Designing a minibinder for an Ltp family lipoprotein

The target is an Ltp family lipoprotein from Lactococcus lactis subsp. cremoris.

Target sequence: MDGLTGNSLAQTKTAISYLYTGHMSKQGLYDQLTSEYGSQMTVDEANNAINRIDPLVNWNNLAILSAKSYRETGNLTGQALIDQLTSEYGSRFTPEQAQYGVLHIDDEVKSSAIWN

Starting binder sequence: MKIKIKANKKTEKVFDDDVIYVFEAKIEFKLDGKKIKVMIFKEYDPDGKDFGADGEFIINAKYSKKEFEEIKEFLKKNKKEILKIFEEEYKKLQ

Structure prediction before any mutation:
Amino acid sequence: MDGLTGNSLAQTKTAISYLYTGHMSKQGLYDQLTSEYGSQMTVDEANNAINRIDPLVNWNNLAILSAKSYRETGNLTGQALIDQLTSEYGSRFTPEQAQYGVLHIDDEVKSSAIWN
Amino acid sequence: MKIKIKANKKTEKVFDDDVIYVFEAKIEFKLDGKKIKVMIFKEYDPDGKDFGADGEFIINAKYSKKEFEEIKEFLKKNKKEILKIFEEEYKKLQ
Repeated sequence: MDGLTGNSLAQTKTAISYLYTGHMSKQGLYDQLTSEYGSQMTVDEANNAINRIDPLVNWNNLAILSAKSYRETGNLTGQALIDQLTSEYGSRFTPEQAQYGVLHIDDEVKSSAIWN
Repeated sequence: MKIKIKANKKTEKVFDDDVIYVFEAKIEFKLDGKKIKVMIFKEYDPDGKDFGADGEFIINAKYSKKEFEEIKEFLKKNKKEILKIFEEEYKKLQ
């Protein structure tokens, strides 16, 4: 990441790791970065990490990857899958992102596709 | 309480040709008779000698607000034991 050093770089890499590992929405990523079970970043630290990667991240493709994971592990389909993708205690994608993820759930999407 | 763990190493390519090495595990346990699944993960240095006894939890399953709080308390209370098991799994894969 250009211009990042020290703690800021480490925090940005942590955010990226969460996207690869958890296929998170932007809001889900923020929750993870600030949570006591996760990274325990301050609000400012989490916002900075997210702002650095936000324009580079394809959140729709993360919704596809997350939808694939829920279908594979939980046998969720249709509305139940939409509900899990948008749930406050689930993945917290926007309704539009969740619909996109389900619509394109059978598309081939590689891990590198989390980037625009 | 019984904790089942299944762990992997992964390599993820990040932006600008940088690479991260991730050790992750799926953790399963029972809480009030309900089967709970969470993940723990850690970025590690493949050339480093020390894994470190830390890690970050990801709670991806759909849970009620009450269940979510109970899971957080369980993880906090049992963190040391979980991290020990996590590190043991890492050593098996080295």

None of these binders has been made or assayed, so every structure and every effect on binding is a computed prediction.

What happens when the binder's Phe68, in its first helix, changes to Gln? The result is a large predicted gain. Phe68 lies against target Tyr37 and Tyr89, whereas Gln68 makes a hydrogen bond to the backbone of Tyr89. Target Tyr37 also switches binder partners, leaving Ile59 for a contact with Leu75 and a backbone hydrogen bond with Lys72. The amide probably suits this spot because it can satisfy a backbone polar group, which a phenyl ring cannot. This mutant becomes the current lead.

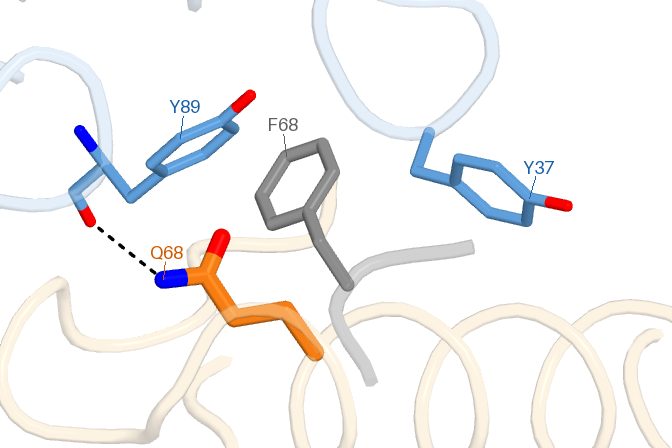
Phe68 to Gln beside target Tyr37 and Tyr89, with the old side chain gray, the new one orange and the target's residues blue. Dashes in these pictures mark polar contacts in a single prediction; only those that persist from model to model count as bonds in the text.

How does the binder respond to Glu56 to Phe, in a loop? It suffers a large predicted loss. Glu56 forms hydrogen bonds with target Tyr18 and Ser39. The ring touches both, along with target Thr14 and Gly38, but has no polar group to keep those bonds. Added surface seems a poor substitute for them, and Glu56 stays.

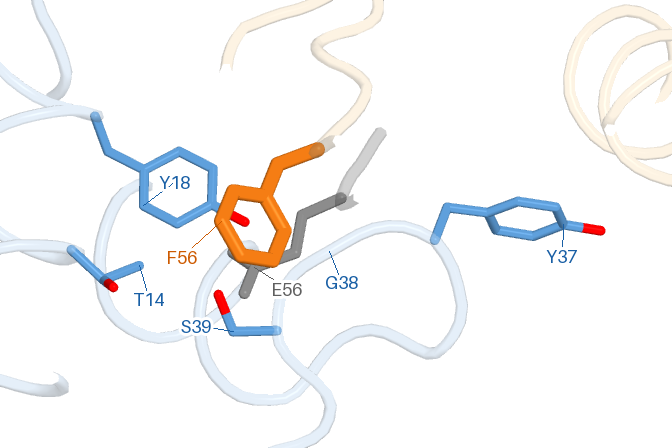
Glu56 to Phe among target Thr14, Tyr18, Tyr37, Gly38 and Ser39.

What about two changes in the binder's first helix, Lys65 to Val and Lys79 to Asn? Together they bring a large predicted loss. Val65 still touches target Tyr89 but lacks the lysine's hydrogen bond to it, and binder Gln68 loses its own bond to that tyrosine's backbone. Asn79 gives up only a glancing contact with target Gln40. The missing bonds at Tyr89 are the likelier cause, although neither change is tried alone. Both are dropped.

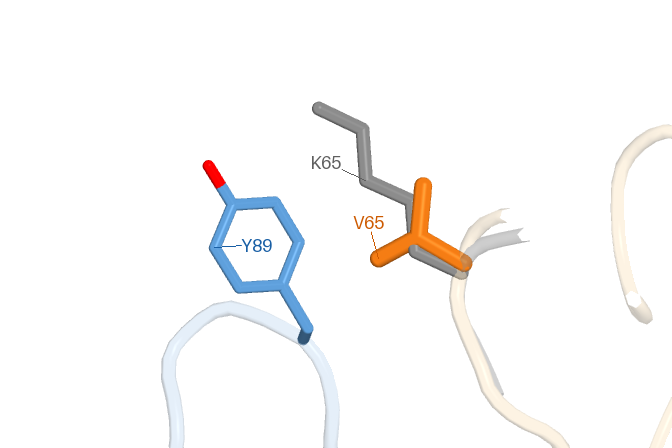
Lys65 to Val next to target Tyr89.

What does Ile58 to Ala do in the binder's loop? A large predicted loss follows. Ile58 nestles against target Tyr18, Thr21 and Met24. The mutant cannot be placed reliably on the target, so its contacts are unknown, but a lone methyl group is presumably too small to cover this largely nonpolar patch. The current lead keeps Ile58.

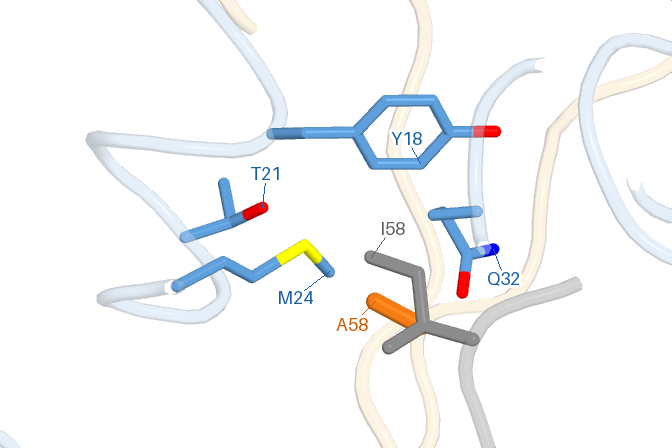
Ile58 to Ala with target Tyr18, Thr21, Met24 and Gln32.

How does Glu56 to Gln fare in the same loop? It gives a large predicted gain. Gln56 keeps the hydrogen bond to target Ser39 and the fit against Gly38 and Ser39, though the bond to target Tyr18 goes. Nearby, binder Phe51 now meets target Ala10 and Lys13, and binder Ala53 reaches Ser39. Glutamine has nearly the shape of glutamate without the charge, so it may cost less to shield from water while still bonding. The current lead now carries Gln56 and Gln68.

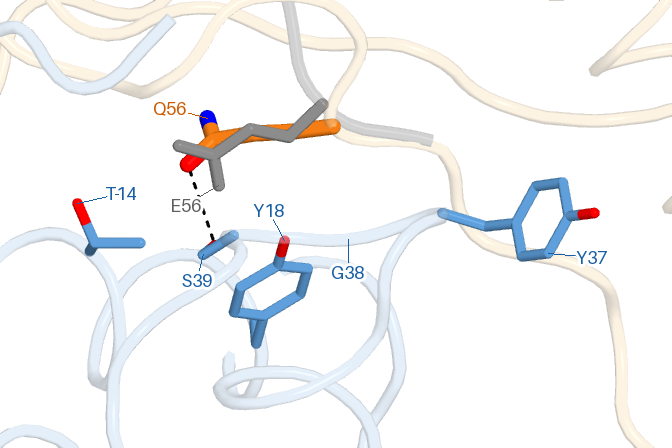
Glu56 to Gln among target Thr14, Tyr18, Tyr37, Gly38 and Ser39.

What if the binder's loop residue Ile58 changes to Val? This is a predicted loss. Valine holds on to target Tyr18 and Met24 but no longer reaches Thr21, which also loses its hydrogen bond with binder Lys10. Taken with the alanine mutant, this suggests that the patch needs the full bulk of isoleucine and that even one carbon matters. Ile58 is retained.

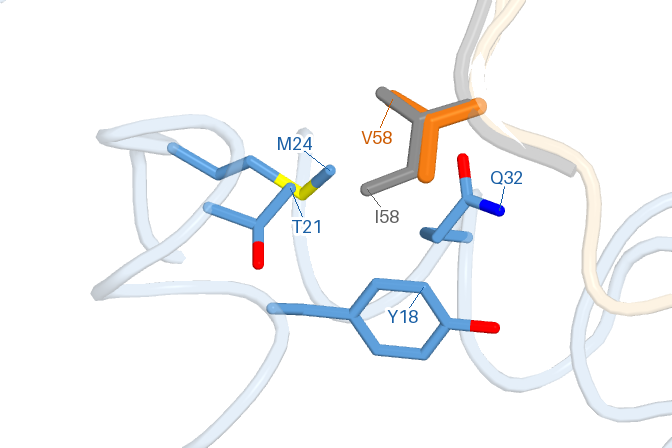
Ile58 to Val with target Tyr18, Thr21, Met24 and Gln32.

What comes of pairing Gly52 to Leu, in a binder loop, with Gln68 to Arg, in the first helix? The pair produces a predicted loss. Position 52 has no lasting contact with the target as either residue. Arg68 finds no stable partner there either, so the bond to the backbone of target Tyr89 disappears. Binder Phe51 also leaves target Ala10 and Lys13. The lost bond could be responsible, or leucine could distort a loop that relies on glycine's flexibility; this mutant cannot separate the two. Neither change is kept.

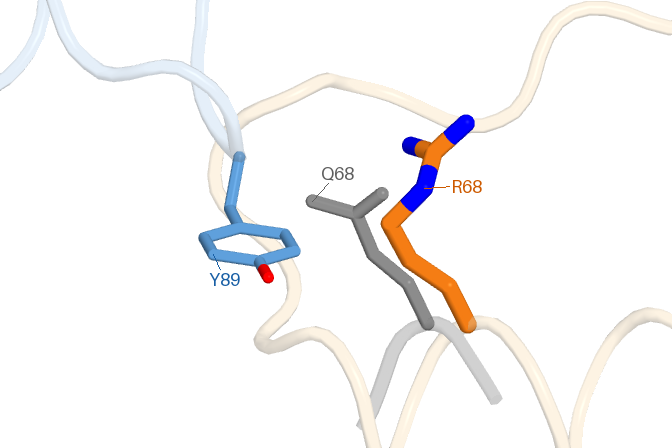
Gln68 to Arg next to target Tyr89.

Where does Gln56 to Met, in the loop, leave the binder? The predicted loss is large. Methionine rests against target Thr14 and Tyr18 instead of Gly38 and Ser39, and the hydrogen bond to Ser39 is gone. Binder Phe51 again parts from target Ala10 and Lys13. Both nonpolar residues tried at position 56 do badly, which points to a need for a polar group facing Ser39. Gln56 stays.

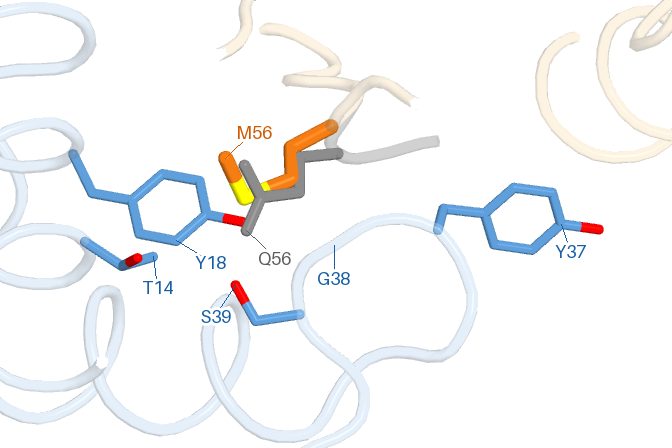
Gln56 to Met among target Thr14, Tyr18, Tyr37, Gly38 and Ser39.

What is the effect of Ile20 to Phe with Phe41 to Ile, on the binder's third and fourth strands? The two yield a predicted gain. Each position keeps its partners: target Lys13 and Ile16 for position 20, and target Ser17 and Tyr18 for position 41. Elsewhere, binder Phe15 picks up target Leu9 and Thr12, while binder Lys10 and Glu12 lose hydrogen bonds to target Thr21 and Ser17, respectively. Redistributing the bulk may seat the sheet better on this target helix, though the credit belongs to the pair. Both changes join the current lead.

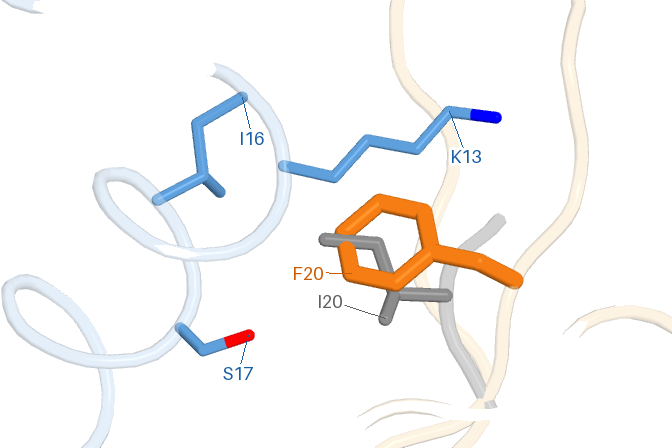
Ile20 to Phe beside target Lys13, Ile16 and Ser17.

Does Ile41 to Val, on the binder's fourth strand, make a difference? Predicted binding stays about the same. Valine remains against target Tyr18 and trades Ser17 for Thr21, so one contact may make up for the other. The current lead keeps Ile41.

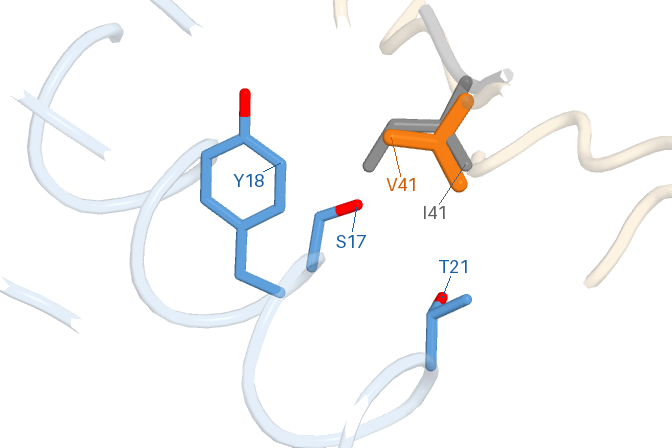
Ile41 to Val beside target Ser17, Tyr18 and Thr21.

What happens with Lys62 to Ser, in a binder loop? There is no clear predicted gain or loss. Lysine only grazes target Tyr70, Thr73 and Gln84, while serine settles against Tyr70. Neither side chain appears to contribute much, and the change is not carried forward.

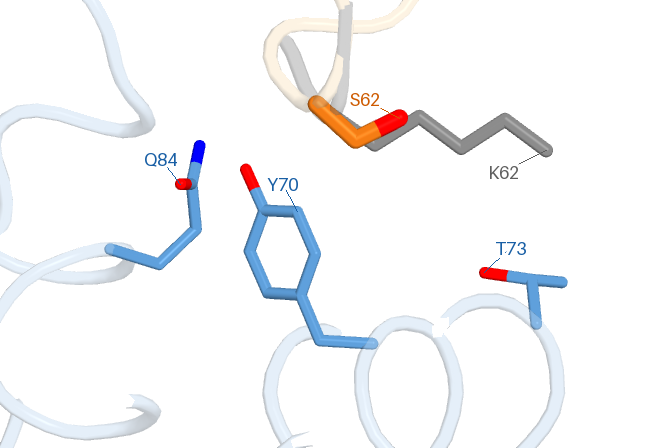
Lys62 to Ser near target Tyr70, Thr73 and Gln84.

How about changing the binder's own Lys13 to Tyr, on its second strand? The prediction is essentially unchanged. Either side chain leans on target Tyr20, and in the mutant, binder Glu24 and Ile58 lose touch with target Thr21. The ring seems to offer no net advantage over lysine's long carbon chain, so the lysine remains.

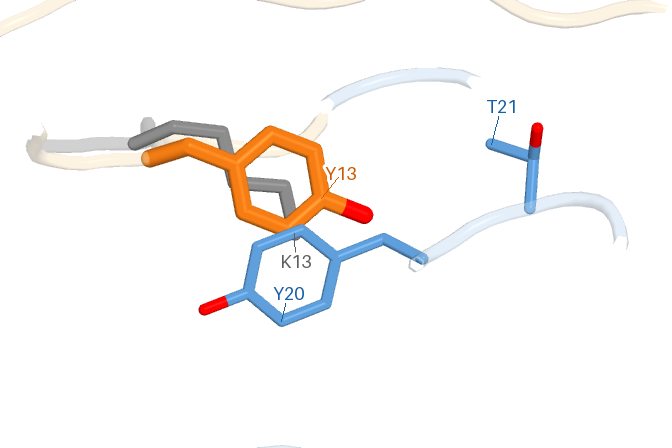
Binder Lys13 to Tyr beside target Tyr20 and Thr21.

What follows from Ala61 to Gly, in a binder loop? The mutant is predicted to bind about as well as the current lead. Alanine touches target Gly90 and makes a backbone hydrogen bond to target Gln84, whereas glycine merely brushes Tyr70 and Gln84. New contacts from binder Ile41 to target Thr21 and from binder Lys62 to target Leu76 may compensate. Ala61 stays.

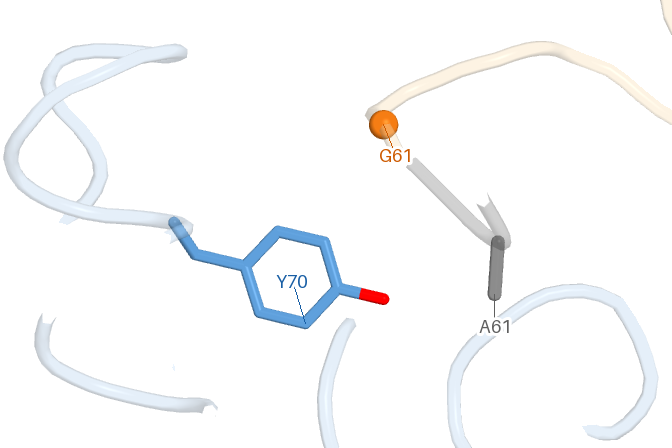
Ala61 to Gly near target Tyr70, with the old binder laid onto the new pose.

How does Lys72 to Asn, in the binder's first helix, turn out? Its predicted effect is neutral. Both residues lie against target Tyr37, which suggests that this contact needs neither lysine's length nor its positive charge. The current lead is unaltered.

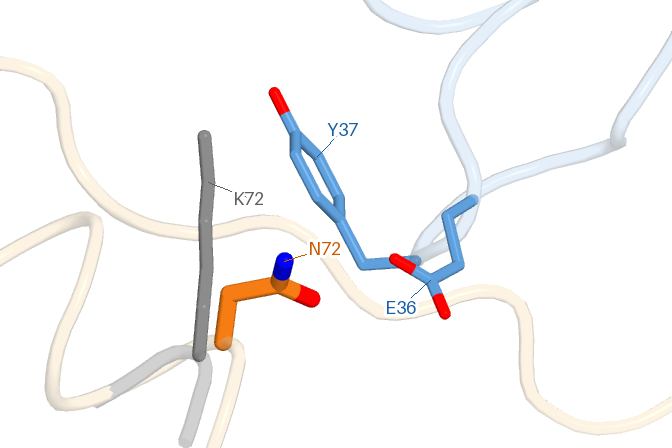
Lys72 to Asn beside target Glu36 and Tyr37.

What if the binder's Asp16, in a loop, changes to Gln? Predicted binding holds roughly level. Aspartate forms a salt bridge with target Arg52, while glutamine only skims target Leu56, and binder Glu24 loses its hydrogen bond to target Thr21. The contacts do not explain why this costs so little. Asp16 is kept.

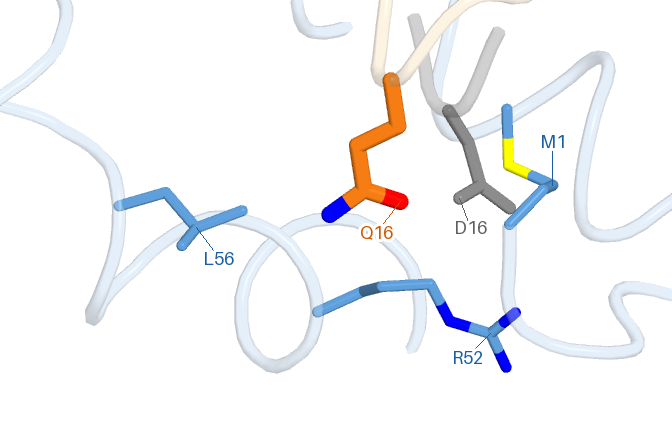
Asp16 to Gln near target Met1, Arg52 and Leu56.

What does Lys72 to Arg do in the binder's first helix? It leaves the prediction much as it was. Arginine preserves both the positive charge and the contact with target Tyr37, and its broader tip apparently adds nothing useful. Lys72 stays.

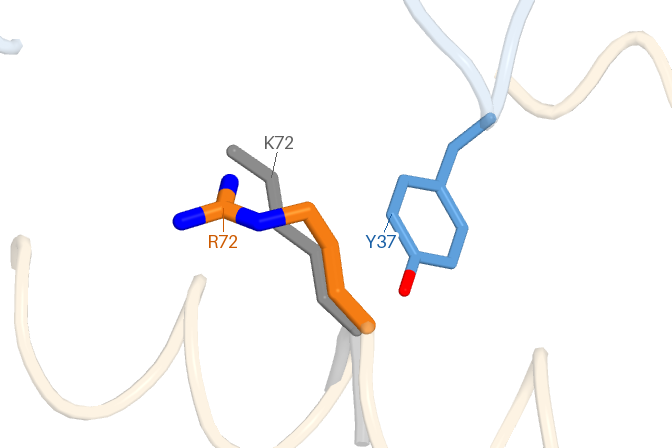
Lys72 to Arg beside target Tyr37.

How does the binder respond to Glu24 to Asp, on its third strand? No appreciable gain or loss is predicted. The shorter acid gives up the hydrogen bond to target Thr21, while binder Ile41 comes into contact with that residue. The bond may be worth little, or the new contact may offset it. Glu24 remains.

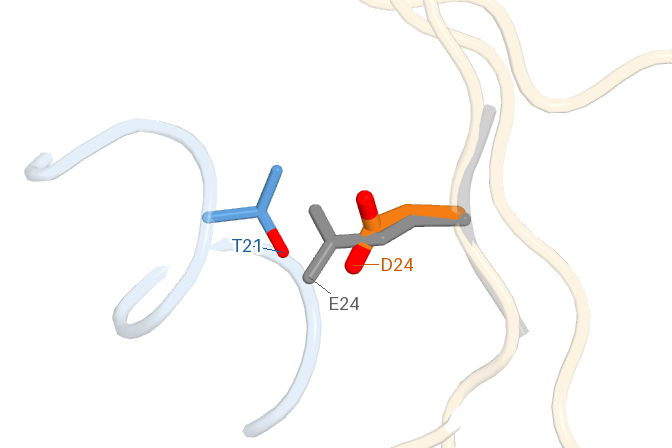
Glu24 to Asp next to target Thr21.

The best design overall combines Ile20 to Phe, Phe41 to Ile, Glu56 to Gln and Phe68 to Gln. It shows a large predicted gain over the starting binder, and its interface is modelled with confidence.

Final binder sequence: MKIKIKANKKTEKVFDDDVFYVFEAKIEFKLDGKKIKVMIIKEYDPDGKDFGADGQFIINAKYSKKEQEEIKEFLKKNKKEILKIFEEEYKKLQ

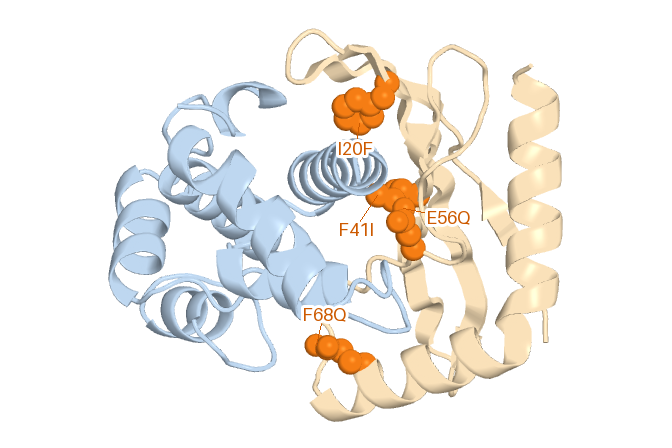
The whole final complex, with the target pale blue, the binder pale orange and the side chains that differ from the start as orange spheres.

Against this target, the predictions favor a binder loop that combines hydrogen bonding with a snug nonpolar fit. Position 56 does best as glutamine, a neutral partner for target Ser39. Position 58 does best as isoleucine, spanning target Tyr18, Thr21 and Met24. Between them, binder Phe57 makes backbone hydrogen bonds to target Gln32 and Tyr37, although no mutant probes its importance.

In the binder's first helix, the predictions favor hydrogen bonds to target Tyr89, from Gln68 and probably from Lys65 as well. On the sheet, they favor the nonpolar pair Phe20 and Ile41 against the target helix that bears Lys13, Ile16, Ser17 and Tyr18, with valine serving about equally at 41. The changes tried at binder positions 13, 16, 24, 61, 62 and 72 make little predicted difference, even where a salt bridge or hydrogen bond is lost.

The changes to avoid, by these predictions, are a nonpolar side chain or a return to glutamate at binder position 56, a side chain smaller than isoleucine at 58, and replacements at 65 or 68 that give up the hydrogen bonds to target Tyr89.